Shaping a minibinder against a Weissella HTH domain-containing protein

This site posed a problem of mixed chemistry. On the target, an HTH domain-containing protein from Weissella, aromatic and aliphatic side chains lay close to threonines, asparagines and basic residues. A binder had to cover the nonpolar surface while offering partners to the polar groups, which are costly to strip of water.

Target sequence: MSEETLTEQLEQLVAMLPEGAEKPVSIADVATQLNTNKRTITAWVAFLINHKGVPIGSRRSTPSGYYLITSDEERNNAIAPLTAQALEELKRAEKLRSIDLHTWRNNFNDNKKSNHRRAIEHA

Starting sequence of the 86-residue minibinder: EKLITLNDIDEMIDNGDSEEDIVEAMKEFLKQNFSDEVYKKMVSLLEQAAEILSEISPEGEAADKLYDEFVLLVLEFYDQGYFKNQ

The predicted pose of the binder on its target:
Amino acid sequence: MSEETLTEQLEQLVAMLPEGAEKPVSIADVATQLNTNKRTITAWVAFLINHKGVPIGSRRSTPSGYYLITSDEERNNAIAPLTAQALEELKRAEKLRSIDLHTWRNNFNDNKKSNHRRAIEHA
Amino acid sequence: EKLITLNDIDEMIDNGDSEEDIVEAMKEFLKQNFSDEVYKKMVSLLEQAAEILSEISPEGEAADKLYDEFVLLVLEFYDQGYFKNQ
Repeated sequence: MSEETLTEQLEQLVAMLPEGAEKPVSIADVATQLNTNKRTITAWVAFLINHKGVPIGSRRSTPSGYYLITSDEERNNAIAPLTAQALEELKRAEKLRSIDLHTWRNNFNDNKKSNHRRAIEHA
Repeated sequence: EKLITLNDIDEMIDNGDSEEDIVEAMKEFLKQNFSDEVYKKMVSLLEQAAEILSEISPEGEAADKLYDEFVLLVLEFYDQGYFKNQ
């Protein structure tokens, strides 16, 4: 019985990826076939994209799973959800950065304009 | 001799084992699979990642993110030829 190398397992992962988003392969099927787990598959995919330049798309809608990107349309579709998620996280971070830690309760409790009160008190 | 696998570590995360136990299992995996030449460096990088992720990650997400970093660390050093021959 021969033992497969990590290189061989990564090559098998890529070989399992269908071209195009129409019928992606599920994460569960990939993990089962390679005798590993979903967390490891996710990390291997990230490595293949970032360090080996393999154009792997992730479809979140049914049928969900991984595929090889074959067109600019598929590339844009694979990128868009990633970009949207990152933008939402940045918006929340920017909001947290802007909240006035001394006056936020005034707005929450009674809907008053807290910044004017803070400025008067410190002036 | 107990040989620890990536599946063993994944199962520890699913079972809610402590971060300390998970990191120790990760170190054991590195010791069994990588030469002494790089082991201390890999442990240092792992510990740095664990510290950062425990500080910046929401509670309950740190272990998953650490697992991602751990597997990538393994792959990076494997790709450079540091994996032990068995």

Every structure here was modelled, and every gain, loss or tie was a computational estimate rather than a measurement. Each design made two replacements in the binder and was compared with the parent sequence, meaning the best one found up to that point.

1. N7D with I13V was a probable impairment of binding, and a large one. In the binder's first helix, Asn7 had rested against target Thr36 and hydrogen-bonded to Asn37, while Ile13 had leaned on target Arg39. Aspartate lacks the amide's hydrogen-bond donor and valine has less reach, but no reliable complex emerged to show whether either mattered.

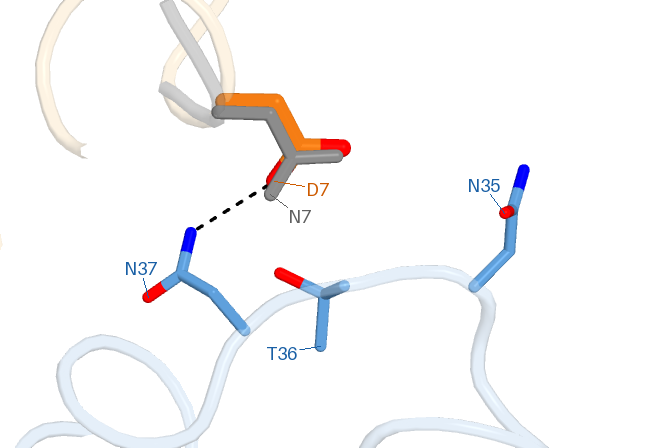
N7D near target Asn35, Thr36 and Asn37, with the old side chain gray, the new one orange and target residues blue. Each close-up shows one of several predicted models, with close polar atoms joined by dashes; some don't hold up in repeat predictions, and the text doesn't count them.

2. In the presence of D10N and F83M, predicted binding was enhanced. Asp10, in the first helix, had formed a salt bridge and a backbone hydrogen bond with target Arg39. Neutral Asn10 still hydrogen-bonded to that arginine and stayed against Asn37, suggesting that the charge was dispensable here. In the binder's terminal loop, flexible Met83 reached target Leu6, where Phe83 had made no lasting contact. Either could have helped, and both entered the parent sequence.

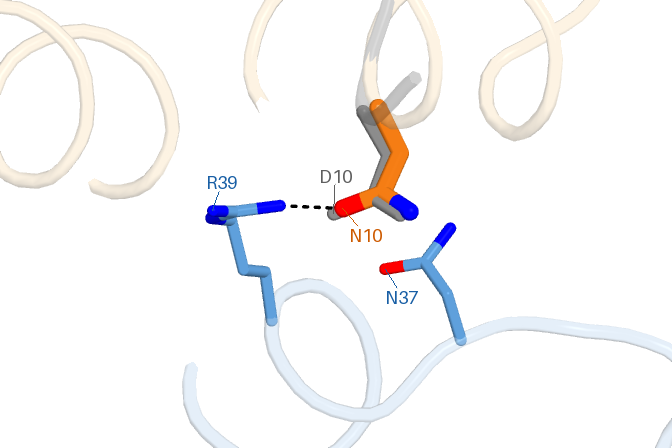
D10N beside target Asn37 and Arg39.

3. With N7K and L75F included, the binder was expected to fall far short of the parent sequence. Asn7 had hydrogen-bonded to target Asn37 and the backbone of Asn35, and Leu75, in the binder's fourth helix, had nestled against target Trp44 and Phe47. A long cation and a rigid ring might each have fitted poorly, but the model could not place this binder with confidence.

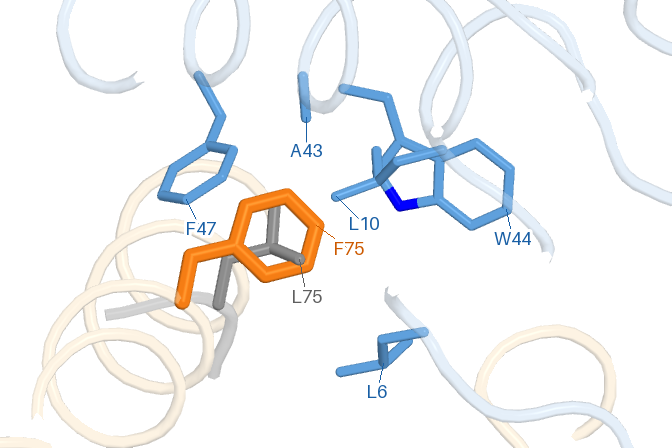
L75F among target Leu6, Leu10, Ala43, Trp44 and Phe47.

4. Versus the parent sequence, E11D with D79E was predicted to bind better. Position 11, in the first helix, made no persistent target contact with either acid. In the fourth helix, Glu79 lay against target Phe47 and paired with Lys52, just as Asp79 had. Its extra methylene may have eased that salt bridge, although the unchanged contacts did not explain the gain. Both replacements were kept.

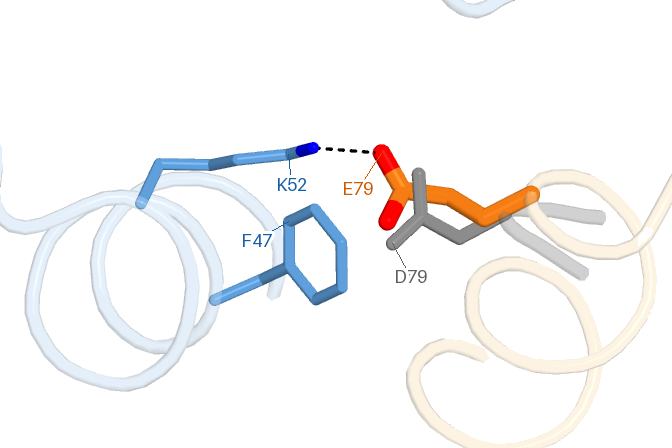
D79E beside target Phe47 and Lys52.

5. D68I and L72I, placed in the parent sequence, shifted computed binding favorably. Both lay in the fourth helix. Asp68 had only grazed target Arg39 and Ala43, whereas Ile68 packed against Thr42 and Ala43, whose methyl groups plausibly suited a hydrocarbon better than a carboxylate. Position 72 moved its contact from target Phe47 to Ala43. Binder Leu75 also reached target Leu6 and binder Glu76 gained a hydrogen bond to His51, though binder Asn7 left Thr36. The pair was carried forward.

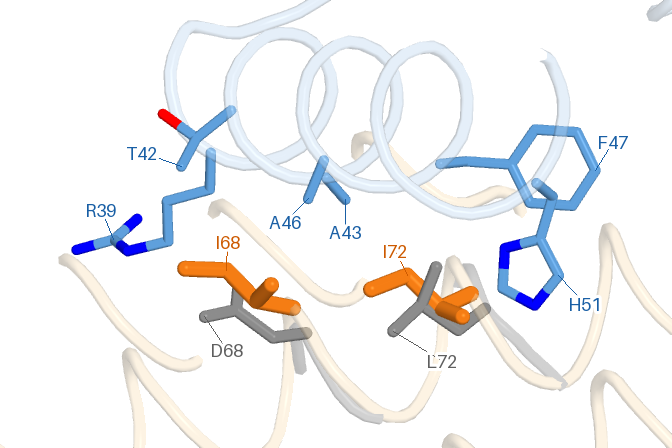
D68I and L72I with target Arg39, Thr42, Ala43, Ala46, Phe47 and His51.

6. The variant carrying I52A and N85P was modelled as about as effective a binder as the parent sequence. Neither position 52, in the third helix, nor position 85, in the terminal loop, engaged the target steadily before or after, which probably explained the tie. The parent sequence was retained.

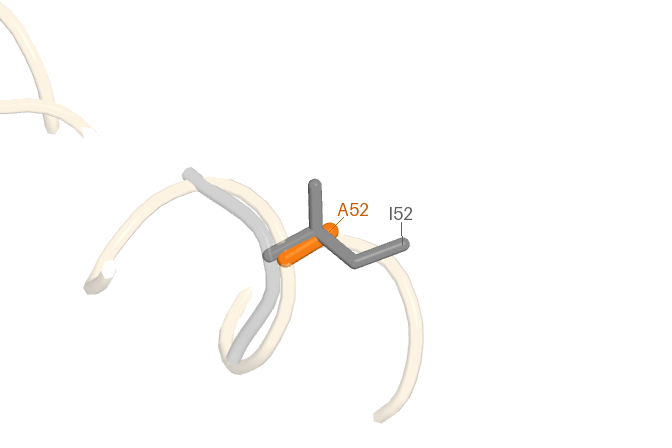
I52A, with no target residue near enough to draw.

7. I22V with Q80K was a probable wash for binding. Trimming a methyl group in the second helix and adding a positive charge in the fourth involved side chains that had no regular partner on the target and acquired none. Neither replacement was adopted.

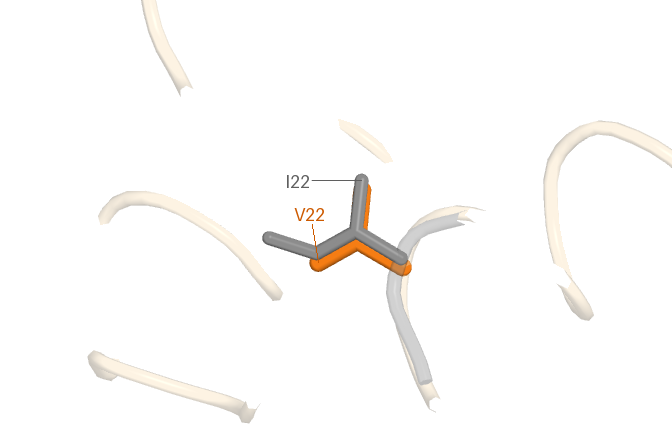
I22V, with no target residue close enough to be shown.

8. With Y67T and L75W present, predicted binding was greatly diminished. Tyr67, in the fourth helix, had covered target Arg39 and Thr40 and hydrogen-bonded to Asn37 and Thr40. Threonine was presumably too short to do the same, and tryptophan may have crowded the space Leu75 filled among target Leu6, Trp44 and Phe47. Without a trustworthy pose, both ideas remained conjecture.

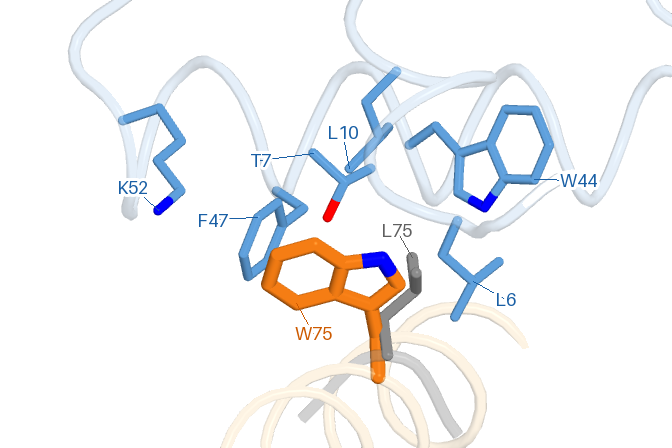
L75W among target Leu6, Thr7, Leu10, Trp44, Phe47 and Lys52.

9. Carrying L75F and E76F, the binder was expected to underperform the parent sequence by a wide margin. Phe75 kept target Leu6 and Phe47 but exchanged Trp44 for Leu10. Phe76 gave up the glutamate's hydrogen bond to target His51 and merely brushed Phe47. A new hydrogen bond from binder Tyr78 to the backbone of target Leu6 apparently did not compensate.

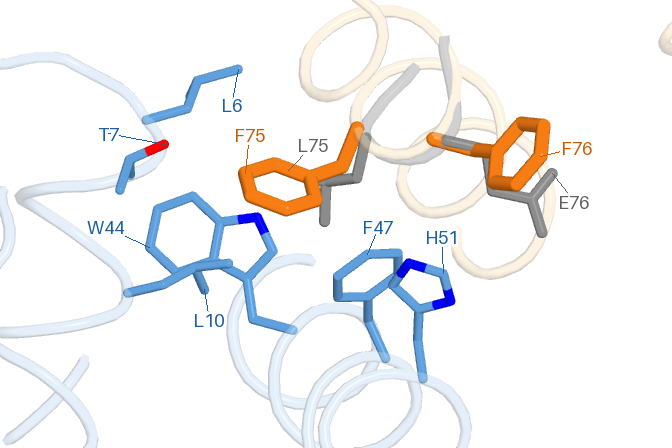
L75F and E76F with target Leu6, Thr7, Leu10, Trp44, Phe47 and His51.

10. Relative to the parent sequence, D14V with Y78R was computed to bind far worse. In the first helix, Val14 could not reproduce the salt bridge from Asp14 to target Arg39. In the fourth, Tyr78 had lain on target Leu6 and Thr7, hydrogen-bonding to the threonine's side chain and backbone. Arg78 kept Leu6 and the side-chain bond and added a salt bridge to target Glu3, but lost the packing and backbone bond at Thr7. The new ion pair seemingly could not offset the combined losses.

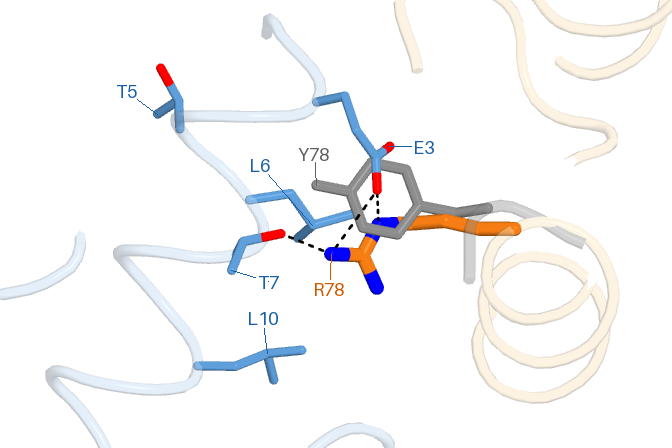
Y78R near target Glu3, Thr5, Leu6, Thr7 and Leu10.

11. Introducing N10M and D14F shifted predicted binding sharply for the worse. Met10 rested on target Asn37 and Arg39 without the asparagine's hydrogen bond, Phe14 lost the salt bridge and found no stable contact, and binder Ile13 slipped off Arg39. Nonpolar side chains probably left that arginine's charged tip short of partners.

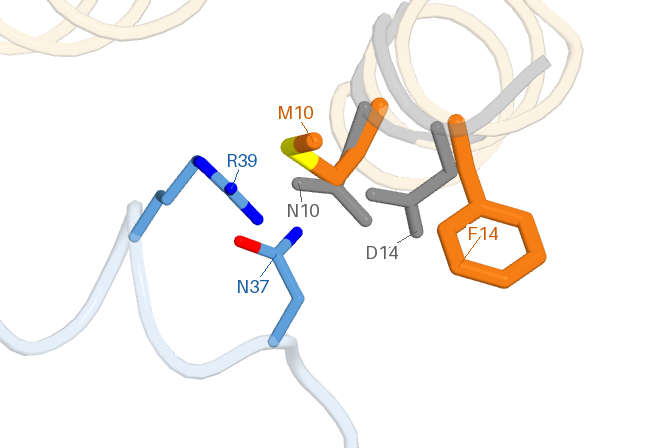
N10M and D14F beside target Asn37 and Arg39.

12. As a variant of the parent sequence, V71D with E76A was a much weaker binder in the model. Asp71, in the fourth helix, stayed on target Ala43 as valine had and gained a hydrogen bond to Trp44, perhaps too little repayment for placing a charge in nonpolar surroundings. Ala76 lost the bond to target His51, and binder Asn7 and Tyr67 both lost theirs to target Asn37.

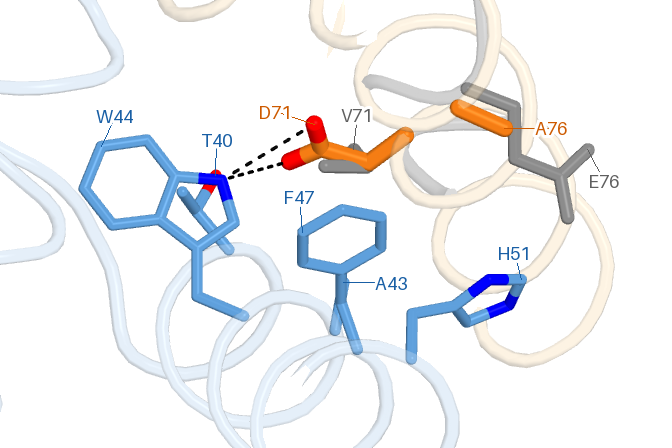
V71D and E76A with target Thr40, Ala43, Trp44, Phe47 and His51.

13. G60Q with Y78A was a probable impairment of binding. Gln60, in a binder loop, only skimmed target Arg39, where glycine had made no steady contact. Ala78 surrendered the tyrosine's packing and hydrogen bonds around target Leu6 and Thr7, which seemed the likelier cause. Binder Met83 and Gln86 picked up target Met1 and Glu3, respectively, without making up the difference.

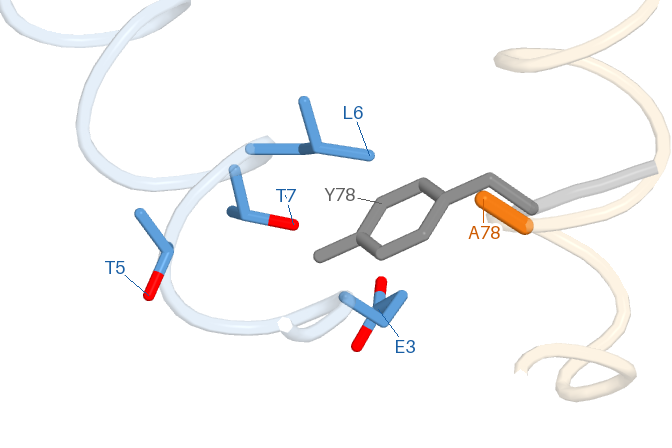
Y78A near target Glu3, Thr5, Leu6 and Thr7.

14. In the presence of L6I and L75Y, modelled binding was much reduced. The binder's own position 6, in the first helix, remained marginal, grazing target Thr40 instead of Asn37. Tyr75 kept all the leucine's partners, added target Leu10 and hydrogen-bonded to Gln9 and Trp44, while binder Met83 lost target Leu6. These richer contacts did not explain the decline, though the ring may have strained the fit.

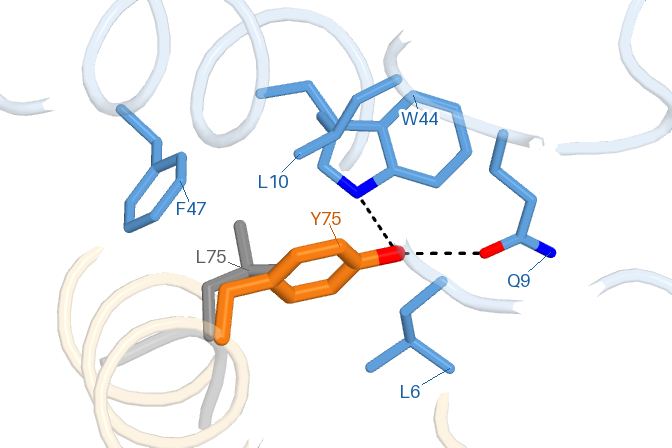
L75Y among target Leu6, Gln9, Leu10, Trp44 and Phe47.

15. With Y67D and E76F included, the binder was expected to trail the parent sequence badly. Asp67 formed a salt bridge with target Arg39 but abandoned Asn37 and Thr40, and Phe76 lay against target His51 in place of hydrogen-bonding to it. Binder Asn10 and Ile68 also gained contacts with Arg39, so extra attention to that arginine apparently could not replace the lost interactions.

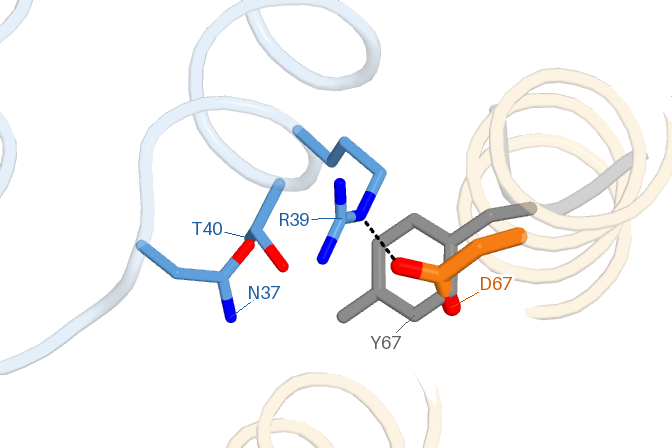
Y67D beside target Asn37, Arg39 and Thr40.

16. Versus the parent sequence, I13V with D14K was predicted to bind far worse. Val13 still packed against target Arg39, but Lys14 scarcely touched it and put a like charge where the salt bridge had been. That reversal was the more obvious suspect, although I13V had also been part of the first design and could not be cleared.

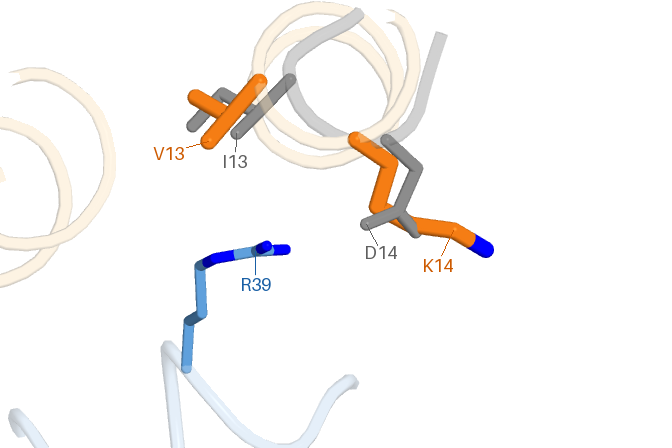
I13V and D14K beside target Arg39.

17. L75F and E76R, placed in the parent sequence, moved computed binding strongly in the unfavorable direction. This time Phe75 retained target Leu6, Trp44 and Phe47 while adding Leu10, and binder Tyr78 again bonded to the backbone of target Leu6. Arg76 lost the hydrogen bond to target His51. That loss, the reversed charge or the ring's bulk could have been responsible.

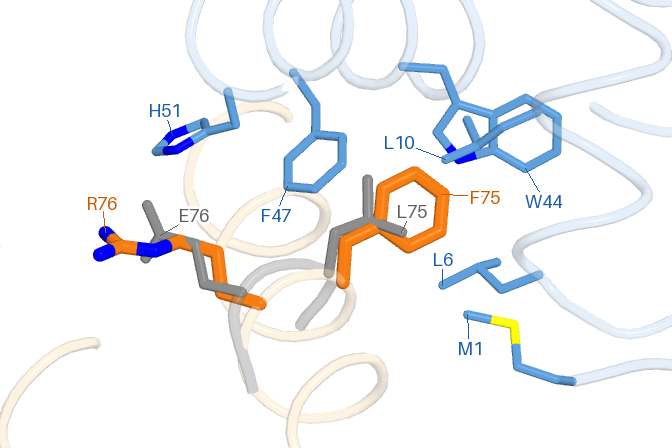
L75F and E76R with target Met1, Leu6, Leu10, Trp44, Phe47 and His51.

18. The variant with D64S and L75I was a weaker predicted binder than the parent sequence. In the fourth helix, Ser64 reduced the aspartate's salt bridge with target Arg39 to a hydrogen bond. Ile75 kept the leucine's partners, target Leu6, Trp44 and Phe47. The lost charge offered a simple explanation, but isoleucine's different branching might also have contributed.

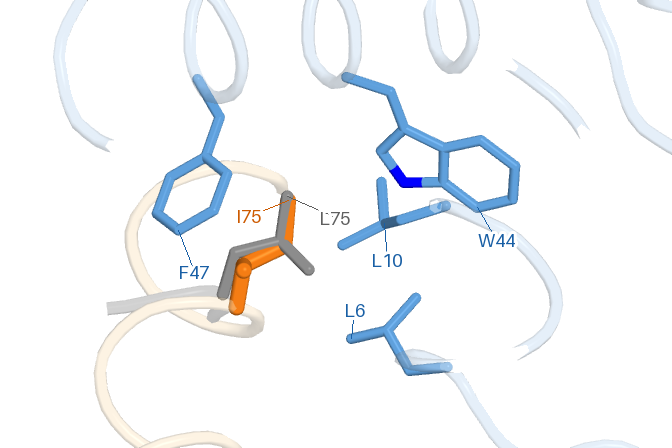
L75I among target Leu6, Leu10, Trp44 and Phe47.

The best binder overall was design 5, which carried D10N, E11D, D68I, L72I, D79E and F83M. It was predicted to bind far better than the starting sequence, with a confidently modelled interface.

Final sequence: EKLITLNDINDMIDNGDSEEDIVEAMKEFLKQNFSDEVYKKMVSLLEQAAEILSEISPEGEAADKLYIEFVILVLEFYEQGYMKNQ

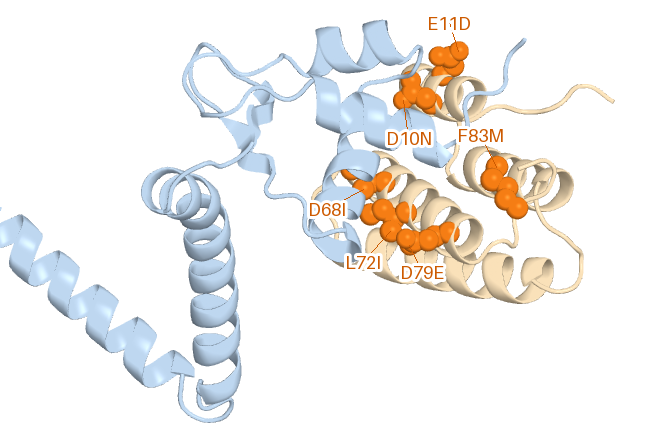
The whole final complex, with the target pale blue, the binder pale orange and side chains that differ from the start as orange spheres.

Because replacements always came in pairs, preferences at single positions remained inferences. Around target Arg39, the predictions favored acids at binder positions 14 and 64, a neutral amide at 10 and Ile13 alongside, with binder Asn7 and Tyr67 hydrogen-bonding to target Asn37 and the tyrosine also holding Thr40. Along the binder's fourth helix they favored aliphatic side chains: Ile68, Val71 and Ile72 around target Ala43, and Leu75 against target Leu6, Trp44 and Phe47. Binder Glu76 and Glu79 supplied partners for target His51 and Lys52, binder Tyr78 combined packing with hydrogen bonds at target Thr7, and binder Met83 helped cover target Leu6.

The predictions disfavored designs with a charge at binder position 7 or 71, an aromatic ring at 75, a nonpolar or basic residue at 14 or 76, or the loss of either tyrosine at 67 and 78. They favored a close aliphatic fit flanked by matched polar groups over bulk added to reach more of the target.